# Antibody Fv edits against a Caballeronia PDZ domain-containing protein

The target was a PDZ domain-containing protein from Caballeronia.

Target sequence: MRQDIEVGDHLLAINVEQKYNPADKAEAIGFNVRVIVTRHDGMPVRGSTLAEDSGELTGAHGPYTTVADAIAHGESWGRHFVARILGGAV

Starting Fv, numbered sequentially along its heavy and light chains: VH: QVHLQQSGAELLRPGTSVKMSCKASGYTFTRYFIGWTKQRPGHGLEWIGDILPGYDVINYNEKFKGKATLTADKSSSTAYMQFSSLTSEDSAIYYCARLNLYGPPVFAMDYWGQGTSVTVSS VL: DIILTQDELSNPVTSGESVSISCRSSKSLVDGSGDIYLNWFLQRPGQSPQLLIYLLSNRLSGVSDRFSGSGSGTDFTLEISRVKAEDVGVYYCQQTWEVRLTFGGGTKLEIK

This is the structural model for those sequences.
């Protein structure tokens, strides 16, 4: 599942995928989220980096129980990240 | 093991400037903000600003704009803070800290330097 | 600016008892995902601040389970059970909800 969200000049590509128990790959245990941040104009997000990859955002709160929860956390992360890069409010 | 090593204590005259350093090791220097905090007796902790090395992105507390200048050198993994026009109100301990953007602990200052004591003599 | 207000403890605490440290925010620190951007730090005498709790209630690895954070969008509490001599210092709350970070004024914990 993927959802794209625009935040000013940036695009948040929120990627959600099913997570499985590493000890039993038939057992689904929730959803992971990963956010790719790019700019609409094709300019780098930071330094020479065209896209920022969050990696898996499952830290304190994952895996998530629903796709909607995973998307909400991905969006929140992306908005806070963009705000710090721009030096503005979330 | 993440480590932030700050430069030594400074004794300075009013009206001069000071540049202090924060050398980072044990992580990818350009992926994390380095934030600076002032601690004066009776005033607690006060965020000055932070810098993302490699982006030249700098966020300042408005109170410190024009006073503080944040820079970073990627080749030495070192962040710097310069204060200008020193007064006795600038006498404090200054800390650098890494702001973790990813997680865990997400959006938290997880590693701190040992502090740099600045004394401005009148 | 987001203003964080911390109350003073009225008296030194007896070793082995529990204490609650409060923090109040001038604005809600909850985001659209329900995360609450409130951190807690301990600064022991002569040391740098150290992170204890992030996102309201998550203990950093290696922090004793005697420390517990809780609260709402504007009212927060750090609970310390079975207070020990090593818990002496100043406790700060911090918000990371917006780019301009702010700290509470600090709450000094002393043991009788």

All structures and binding effects described here were predicted computationally, not measured in a laboratory.

## Heavy-chain contacts at E52, W77 and R84 of the target

Round 1 made heavy R31→D and heavy F107→G in the starting design, the first baseline. Heavy R31 formed a salt bridge with target E52, close to the like-charged R46, and heavy F107 rested against target W77 and H80. The variant was predicted to underperform the baseline by far, and no reliable binding pose emerged. Placing an acid beside E52 or removing the aromatic ring could each have been responsible.

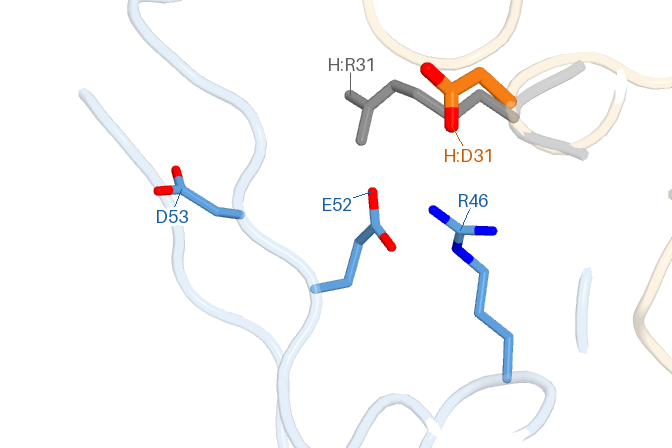
Heavy R31→D is overlaid on the baseline pose near R46, E52 and D53, with the old side chain gray, the new one orange and target residues blue. In every panel, a dashed line is a polar contact in that particular model; the text follows the consensus of the predictions, so the two can differ.

Round 2 paired heavy F107→L, at the same W77/H80 contact, with light L101→E, where the leucine grazed target R84. The predicted effect on binding was a large reduction. The complex could not be modelled with confidence. Leucine may have been a poor substitute for a flat ring, or the added charge may have been poorly accommodated.

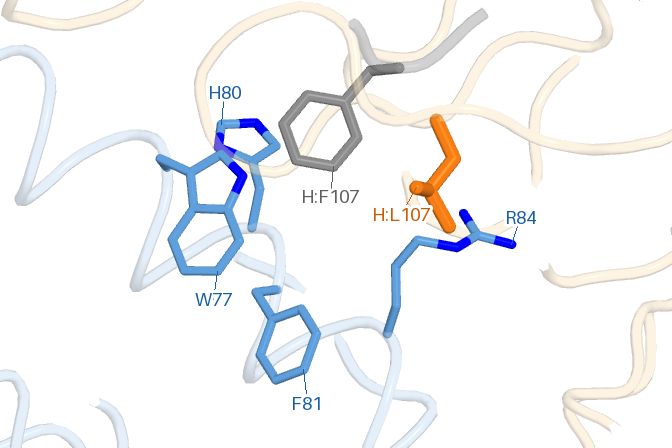
Heavy F107→L is overlaid on the baseline pose beside target W77, H80, F81 and R84.

Round 3 combined heavy N59→R, L99→F and F107→H. Heavy N59 hydrogen-bonded to the target's R84 backbone, heavy L99 lay against R84, and heavy F107 met W77 and H80. The variant looked like a much worse binder in the prediction, and its placement was uncertain. Two larger residues, one positively charged, may have crowded R84.

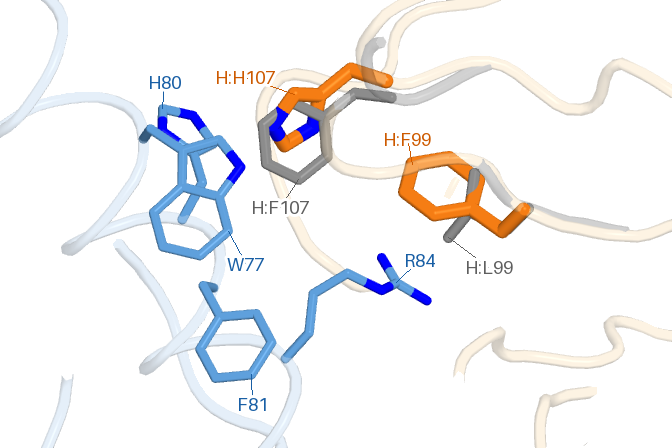
Heavy F107→H and L99→F are overlaid on the baseline pose near target W77, H80, F81 and R84.

## The interface rim and the CDR-H3 loop

Round 4 introduced heavy T30→E, L52→I and P105→V. Heavy T30 made a backbone hydrogen bond to target R46, heavy L52 brushed target R46 and I85, and heavy P105 had no consistent contact. Predicted binding improved greatly, and the variant became the baseline.

The new glutamate only skimmed R46, and neither other new residue held a contact. However, heavy R31 now leaned on R46, and heavy Y55 gained a hydrogen bond to target E52 and packing against F81, while light D35 lost its bond to target H61. The benefit was probably indirect, through loop shape, and could not be assigned to one edit.

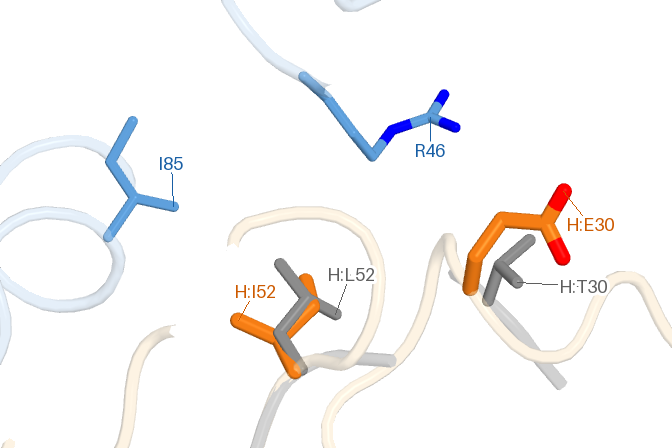
Heavy T30→E and L52→I are shown with target R46 and I85.

Round 5 made heavy P104→Y, where proline lightly touched target E56, and light Y37→T, where tyrosine hydrogen-bonded to target S76. The variant was predicted to underperform the baseline substantially and had no dependable pose. Threonine was probably too short to reach S76, although a bulky ring in the heavy loop could also have interfered.

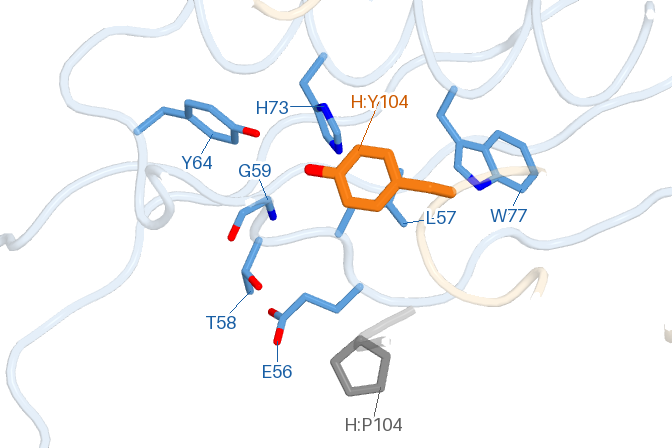
Heavy P104→Y is overlaid on the baseline pose near target E56, L57, T58 and G59.

Round 6 combined heavy G103→K with light L101→D. The glycine shared a backbone-to-backbone hydrogen bond with target S54, and the leucine sat at the edge of target R84. The computed effect on binding was a large reduction. The lysine lay against target E56 and the aspartate formed a salt bridge with R84, but the S54 bond was gone. Glycine may have allowed a backbone conformation that mattered more than the new charge pair.

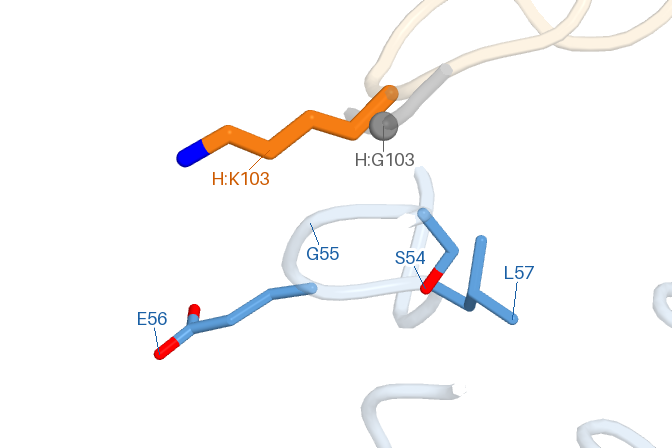
Heavy G103→K is shown beside target S54, G55, E56 and L57.

## Contacts along the target's S76–R84 helix

Round 7 made light D31→R and light V99→A. Light D31 touched and hydrogen-bonded to target S76, while light V99 packed against target A83 and R84 and bonded to R84 through its backbone. The variant looked like a far worse binder in the model, which gave no trustworthy pose. Arginine could not accept a hydrogen bond as aspartate did, and alanine offered less packing surface; either might have mattered.

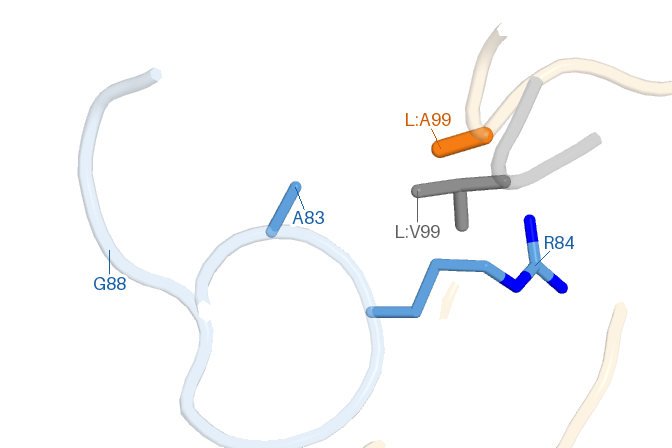
Light V99→A is shown with target A83, R84 and G88.

Round 8 introduced heavy Y102→N and F107→I. The tyrosine hydrogen-bonded to target E52 and contacted E52, S54, W77 and F81, while the phenylalanine covered W77 and H80. Predicted binding fell sharply. The pose shifted, leaving the asparagine just touching W77 and the isoleucine against H80 alone. Heavy F33 gained contact with target I85, but heavy R31 lost R46 and its E52 salt bridge. Together, the two rings appeared to hold the Fv in position.

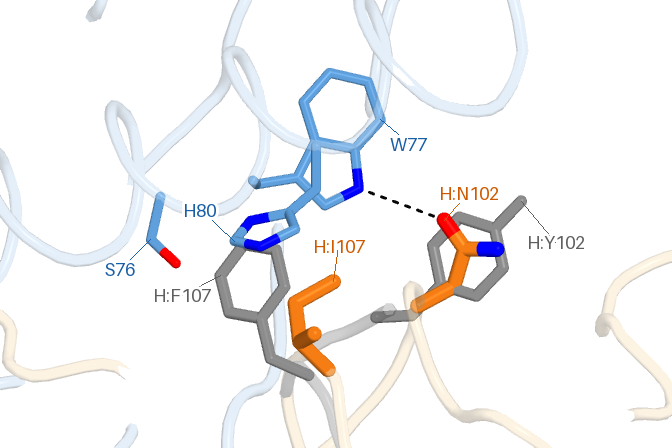
Heavy Y102→N and F107→I are shown near target S76, W77 and H80, with the old binder overlaid on the new pose.

## The periphery and the CDR3 loops

Round 9 paired the reversion heavy E30→T with the framework edit light Y54→N. The glutamate grazed target R46, and the tyrosine by then had no stable contact. The variant was predicted to outperform the baseline and replaced it. The threonine also grazed R46, and the asparagine made no lasting contact. Light D35 regained its bond to target H61, while heavy Y102 lost its packing on W77. These changes did not clearly explain the gain, but glutamate at heavy 30 was evidently dispensable.

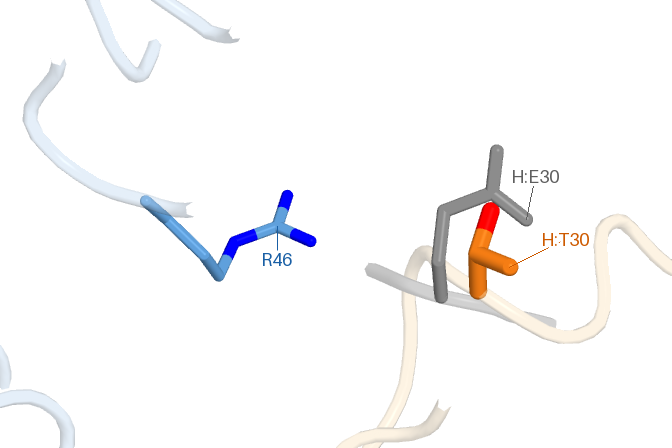
Heavy E30→T is shown beside target R46.

Round 10 combined heavy L99→G, G103→R and F107→L. The old residues respectively contacted target R84, bonded to the S54 backbone, and packed against W77, H80 and F81. The predicted effect on binding was a large reduction, with no well-defined complex. The edits probably removed nonpolar surface from the helix face while restricting the loop at S54.

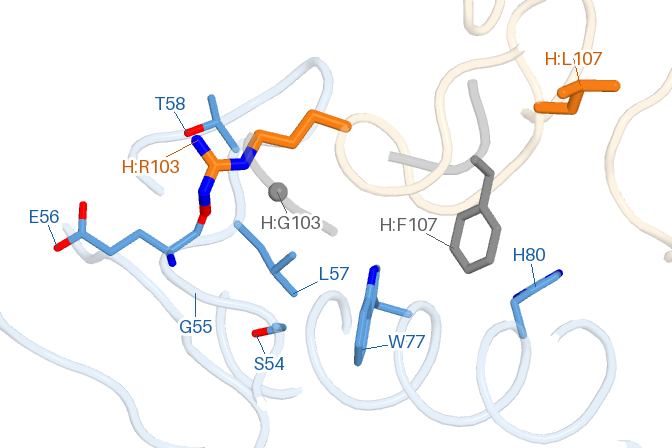
Heavy F107→L and G103→R are shown with target S54, E56, W77 and H80.

Round 11 made heavy Y102→S and light V99→I. Heavy Y102 bonded to target E52 and touched S54 and F81, while light V99 sat against target A83 and R84. The variant looked like a much weaker binder in the prediction and could not be placed reliably. Serine lacked tyrosine's reach and surface, as asparagine had, although the larger isoleucine might also have fitted poorly.

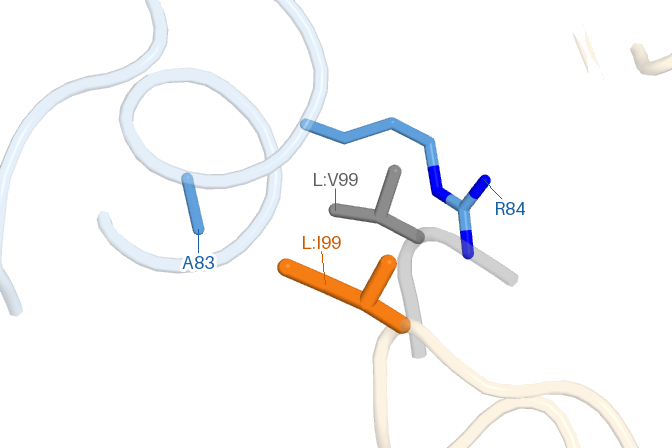
Light V99→I is shown with target A83 and R84.

Round 12 paired heavy N59→R with light T96→V. The asparagine hydrogen-bonded to the backbones of target R84 and G88, and the threonine brushed target H80. Modelled binding was greatly reduced. The arginine kept the R84 bond and packed against that residue, and the valine gained a backbone bond to it. However, the G88 bond and the contact between heavy L99 and R84 disappeared. As in round 3, a long cation beside R84 may have been unfavorable.

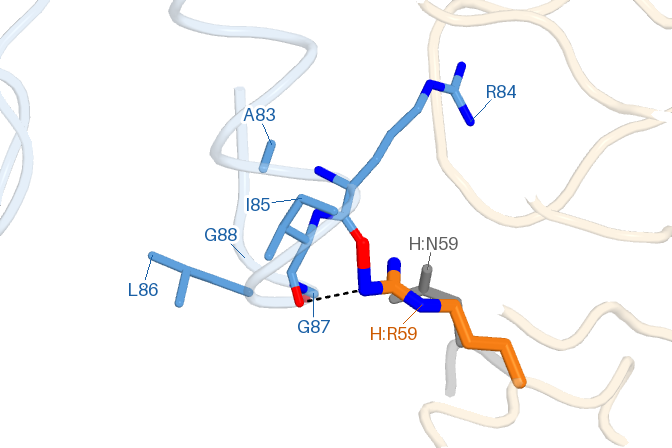
Heavy N59→R is shown beside the target segment from A83 to G88.

Round 13 made light Y37→L and light R100→P. The tyrosine bonded to target S76 and rested on H80, whereas the arginine had no persistent contact. The variant was predicted to underperform the baseline by a wide margin, and its pose was unresolved. Leucine could not supply the hydrogen bond, and proline may have distorted CDR-L3 next to light V99.

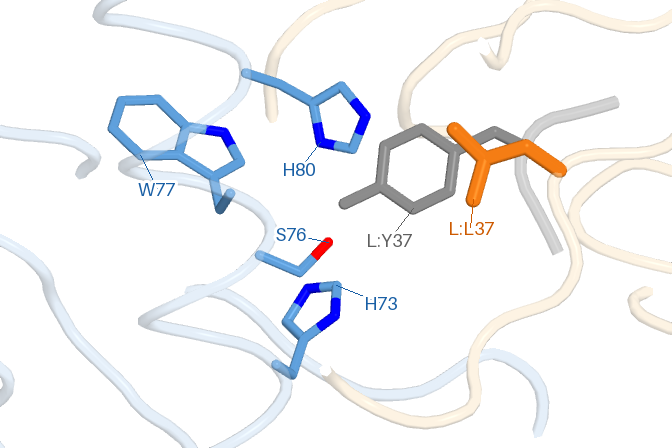
Light Y37→L is shown with target H73, S76, W77 and H80.

Round 14 combined heavy I52→L, L101→M and G103→D. Heavy I52 had no regular contact, heavy L101 made a backbone bond to target W77 and touched F81 and R84, and heavy G103 bonded to target S54. The computed effect on binding was a large reduction.

In a shifted pose, the leucine remained out of contact, and the methionine kept W77 and R84 but exchanged F81 for H80. The aspartate lost S54 and only skimmed target L57 and G59. Heavy Y102 also lost E52 and F81, and heavy N59 lost G88. Since both acidic and basic replacements at heavy 103 had accompanied losses, the absence of glycine was a plausible cause.

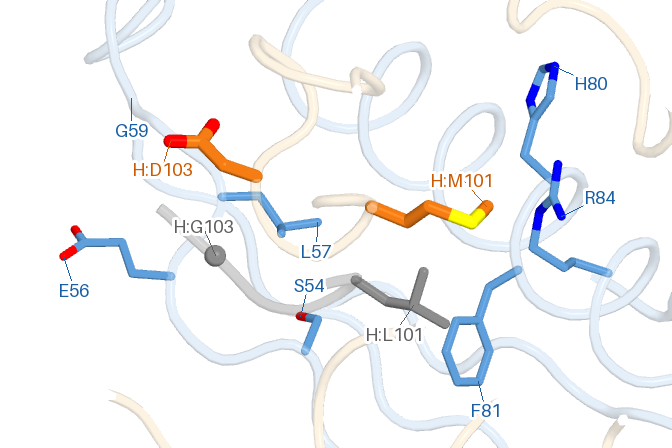
Heavy L101→M and G103→D are shown with target S54, L57, G59, H80, F81 and R84.

Round 15 introduced heavy T30→F, light Y37→E and light V99→P. The threonine grazed target R46, the tyrosine engaged S76 and H80, and the valine met A83 and R84. The variant looked like a far worse binder in the model, and no credible pose was found. Glutamate removed the ring from H80, and proline lacked a backbone NH that may have bonded to R84.

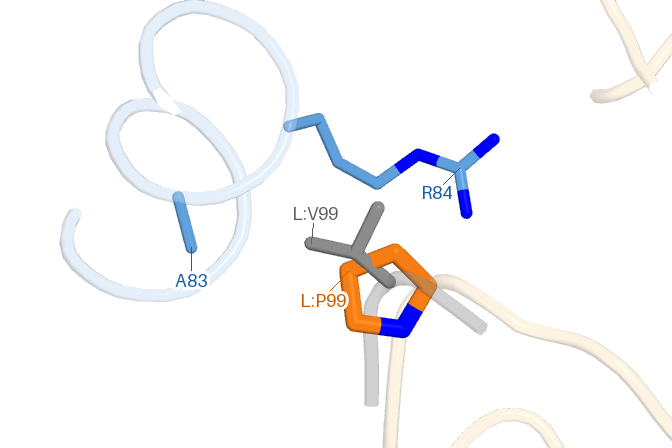
Light V99→P is shown with target A83 and R84.

## CDR-H3 and the target's S54–H73 surface

Round 16 made heavy I58→V and P104→N. The isoleucine lightly touched target G87, and the proline target E56 and T58. The edits did essentially nothing to predicted binding and were not carried forward. The valine held no contact, and the asparagine brushed E56, T58 and G59. Heavy Y102 gained packing on target E52 and W77, and light N58 on G59, while heavy N59 lost its G88 bond. These marginal positions seemed to tolerate modest changes.

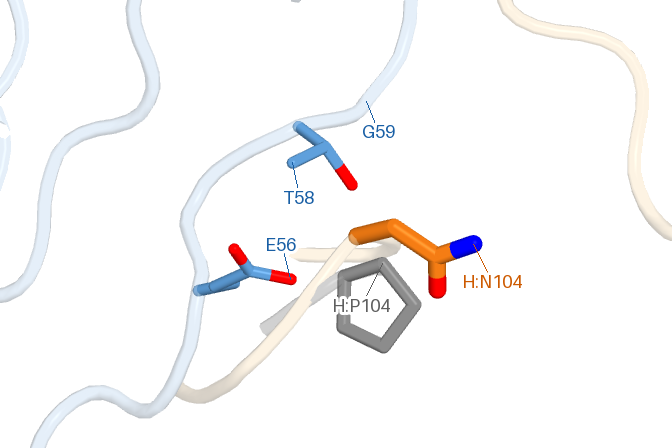
Heavy P104→N is shown with target E56, T58 and G59.

Round 17 paired heavy L101→M with heavy V106→H. The leucine bonded through its backbone to target W77 and contacted F81 and R84, while the valine touched only W77. The variant was predicted to outperform the baseline and took its place.

The methionine kept W77 and F81 but not R84. The histidine packed against target L57, H73 and W77 and hydrogen-bonded to H73. Heavy Y102 also regained W77, and light Y37 reached H73. A polar ring plausibly suited this partly aromatic, partly polar site, though neither edit was tested alone. The result also suggested that methionine alone had not caused the loss in round 14.

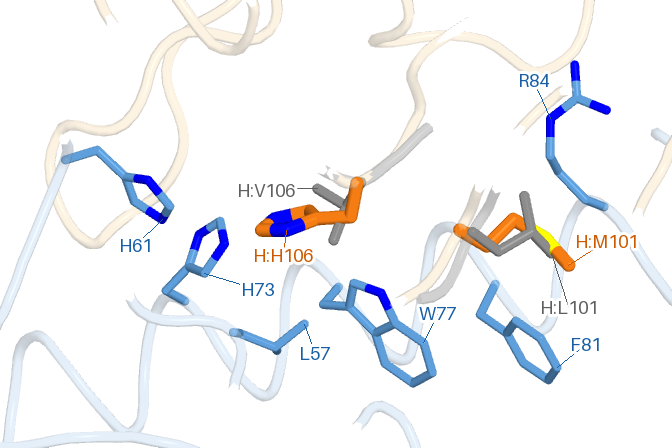
Heavy V106→H and L101→M are shown with target L57, H73, W77, F81 and R84.

Round 18 combined heavy D50→T with heavy G103→K. The aspartate formed a salt bridge with target R84, and the glycine bonded to the S54 backbone. The predicted effect on binding was a large reduction, and the model settled on no convincing pose. Threonine could not balance the charge of R84, and the loop again lacked its glycine.

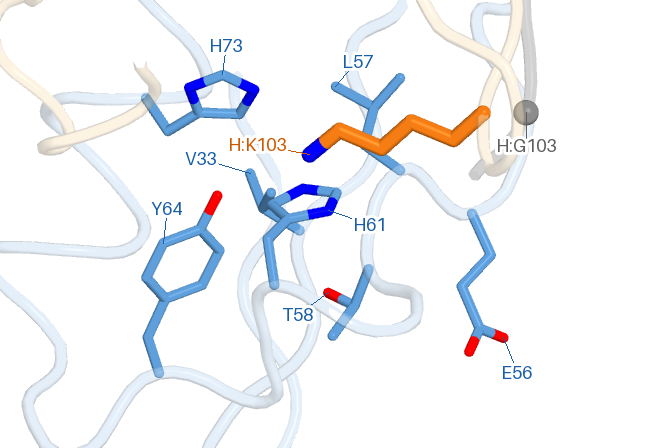
Heavy G103→K is overlaid on the baseline pose near target E56, L57, T58 and H61.

## What the predictions favored at this target

The best design came from round 17. It carried heavy L52→I, L101→M, P105→V and V106→H, together with light Y54→N. It was predicted to bind far better than the start, with a confidently modelled interface.

Final sequence: VH: QVHLQQSGAELLRPGTSVKMSCKASGYTFTRYFIGWTKQRPGHGLEWIGDIIPGYDVINYNEKFKGKATLTADKSSSTAYMQFSSLTSEDSAIYYCARLNMYGPVHFAMDYWGQGTSVTVSS VL: DIILTQDELSNPVTSGESVSISCRSSKSLVDGSGDIYLNWFLQRPGQSPQLLINLLSNRLSGVSDRFSGSGSGTDFTLEISRVKAEDVGVYYCQQTWEVRLTFGGGTKLEIK

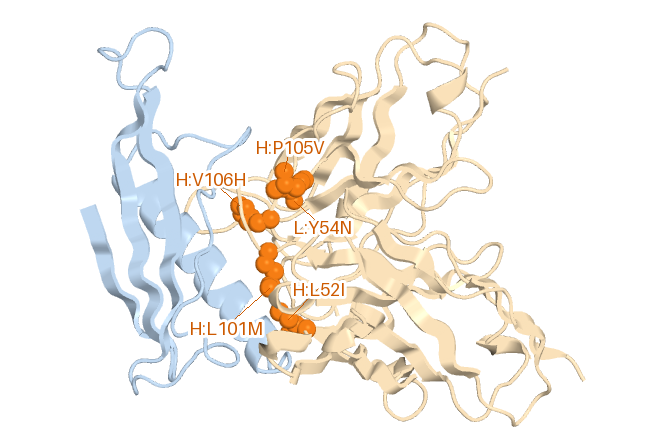
The final complex is shown with the target pale blue, the binder pale orange and the side chains that differ from the start as orange spheres.

The predictions favored aromatic coverage of the target's W77, H80 and F81 by heavy Y102, heavy F107 and light Y37, with a flexible glycine at heavy 103 against target S54. Target R84 was best served by an acid at heavy 50, aliphatic residues at heavy 99 and light 99, and asparagine at heavy 59. Heavy R31 and Y55 supplied a positive charge and a hydroxyl for target E52. Around target H73 and S76, the models favored hydrogen-bonding side chains: heavy H106 and light D31, D35 and Y37.

Predicted binding fell whenever an edit set replaced heavy Y102, G103 or F107, or light Y37 or V99, or added arginine at heavy 59 or an acid at light 101. Because edits always came in groups, these cautions remained inferences. The predicted gains came from preserving that core while altering peripheral residues and the CDR-H3 positions beside it.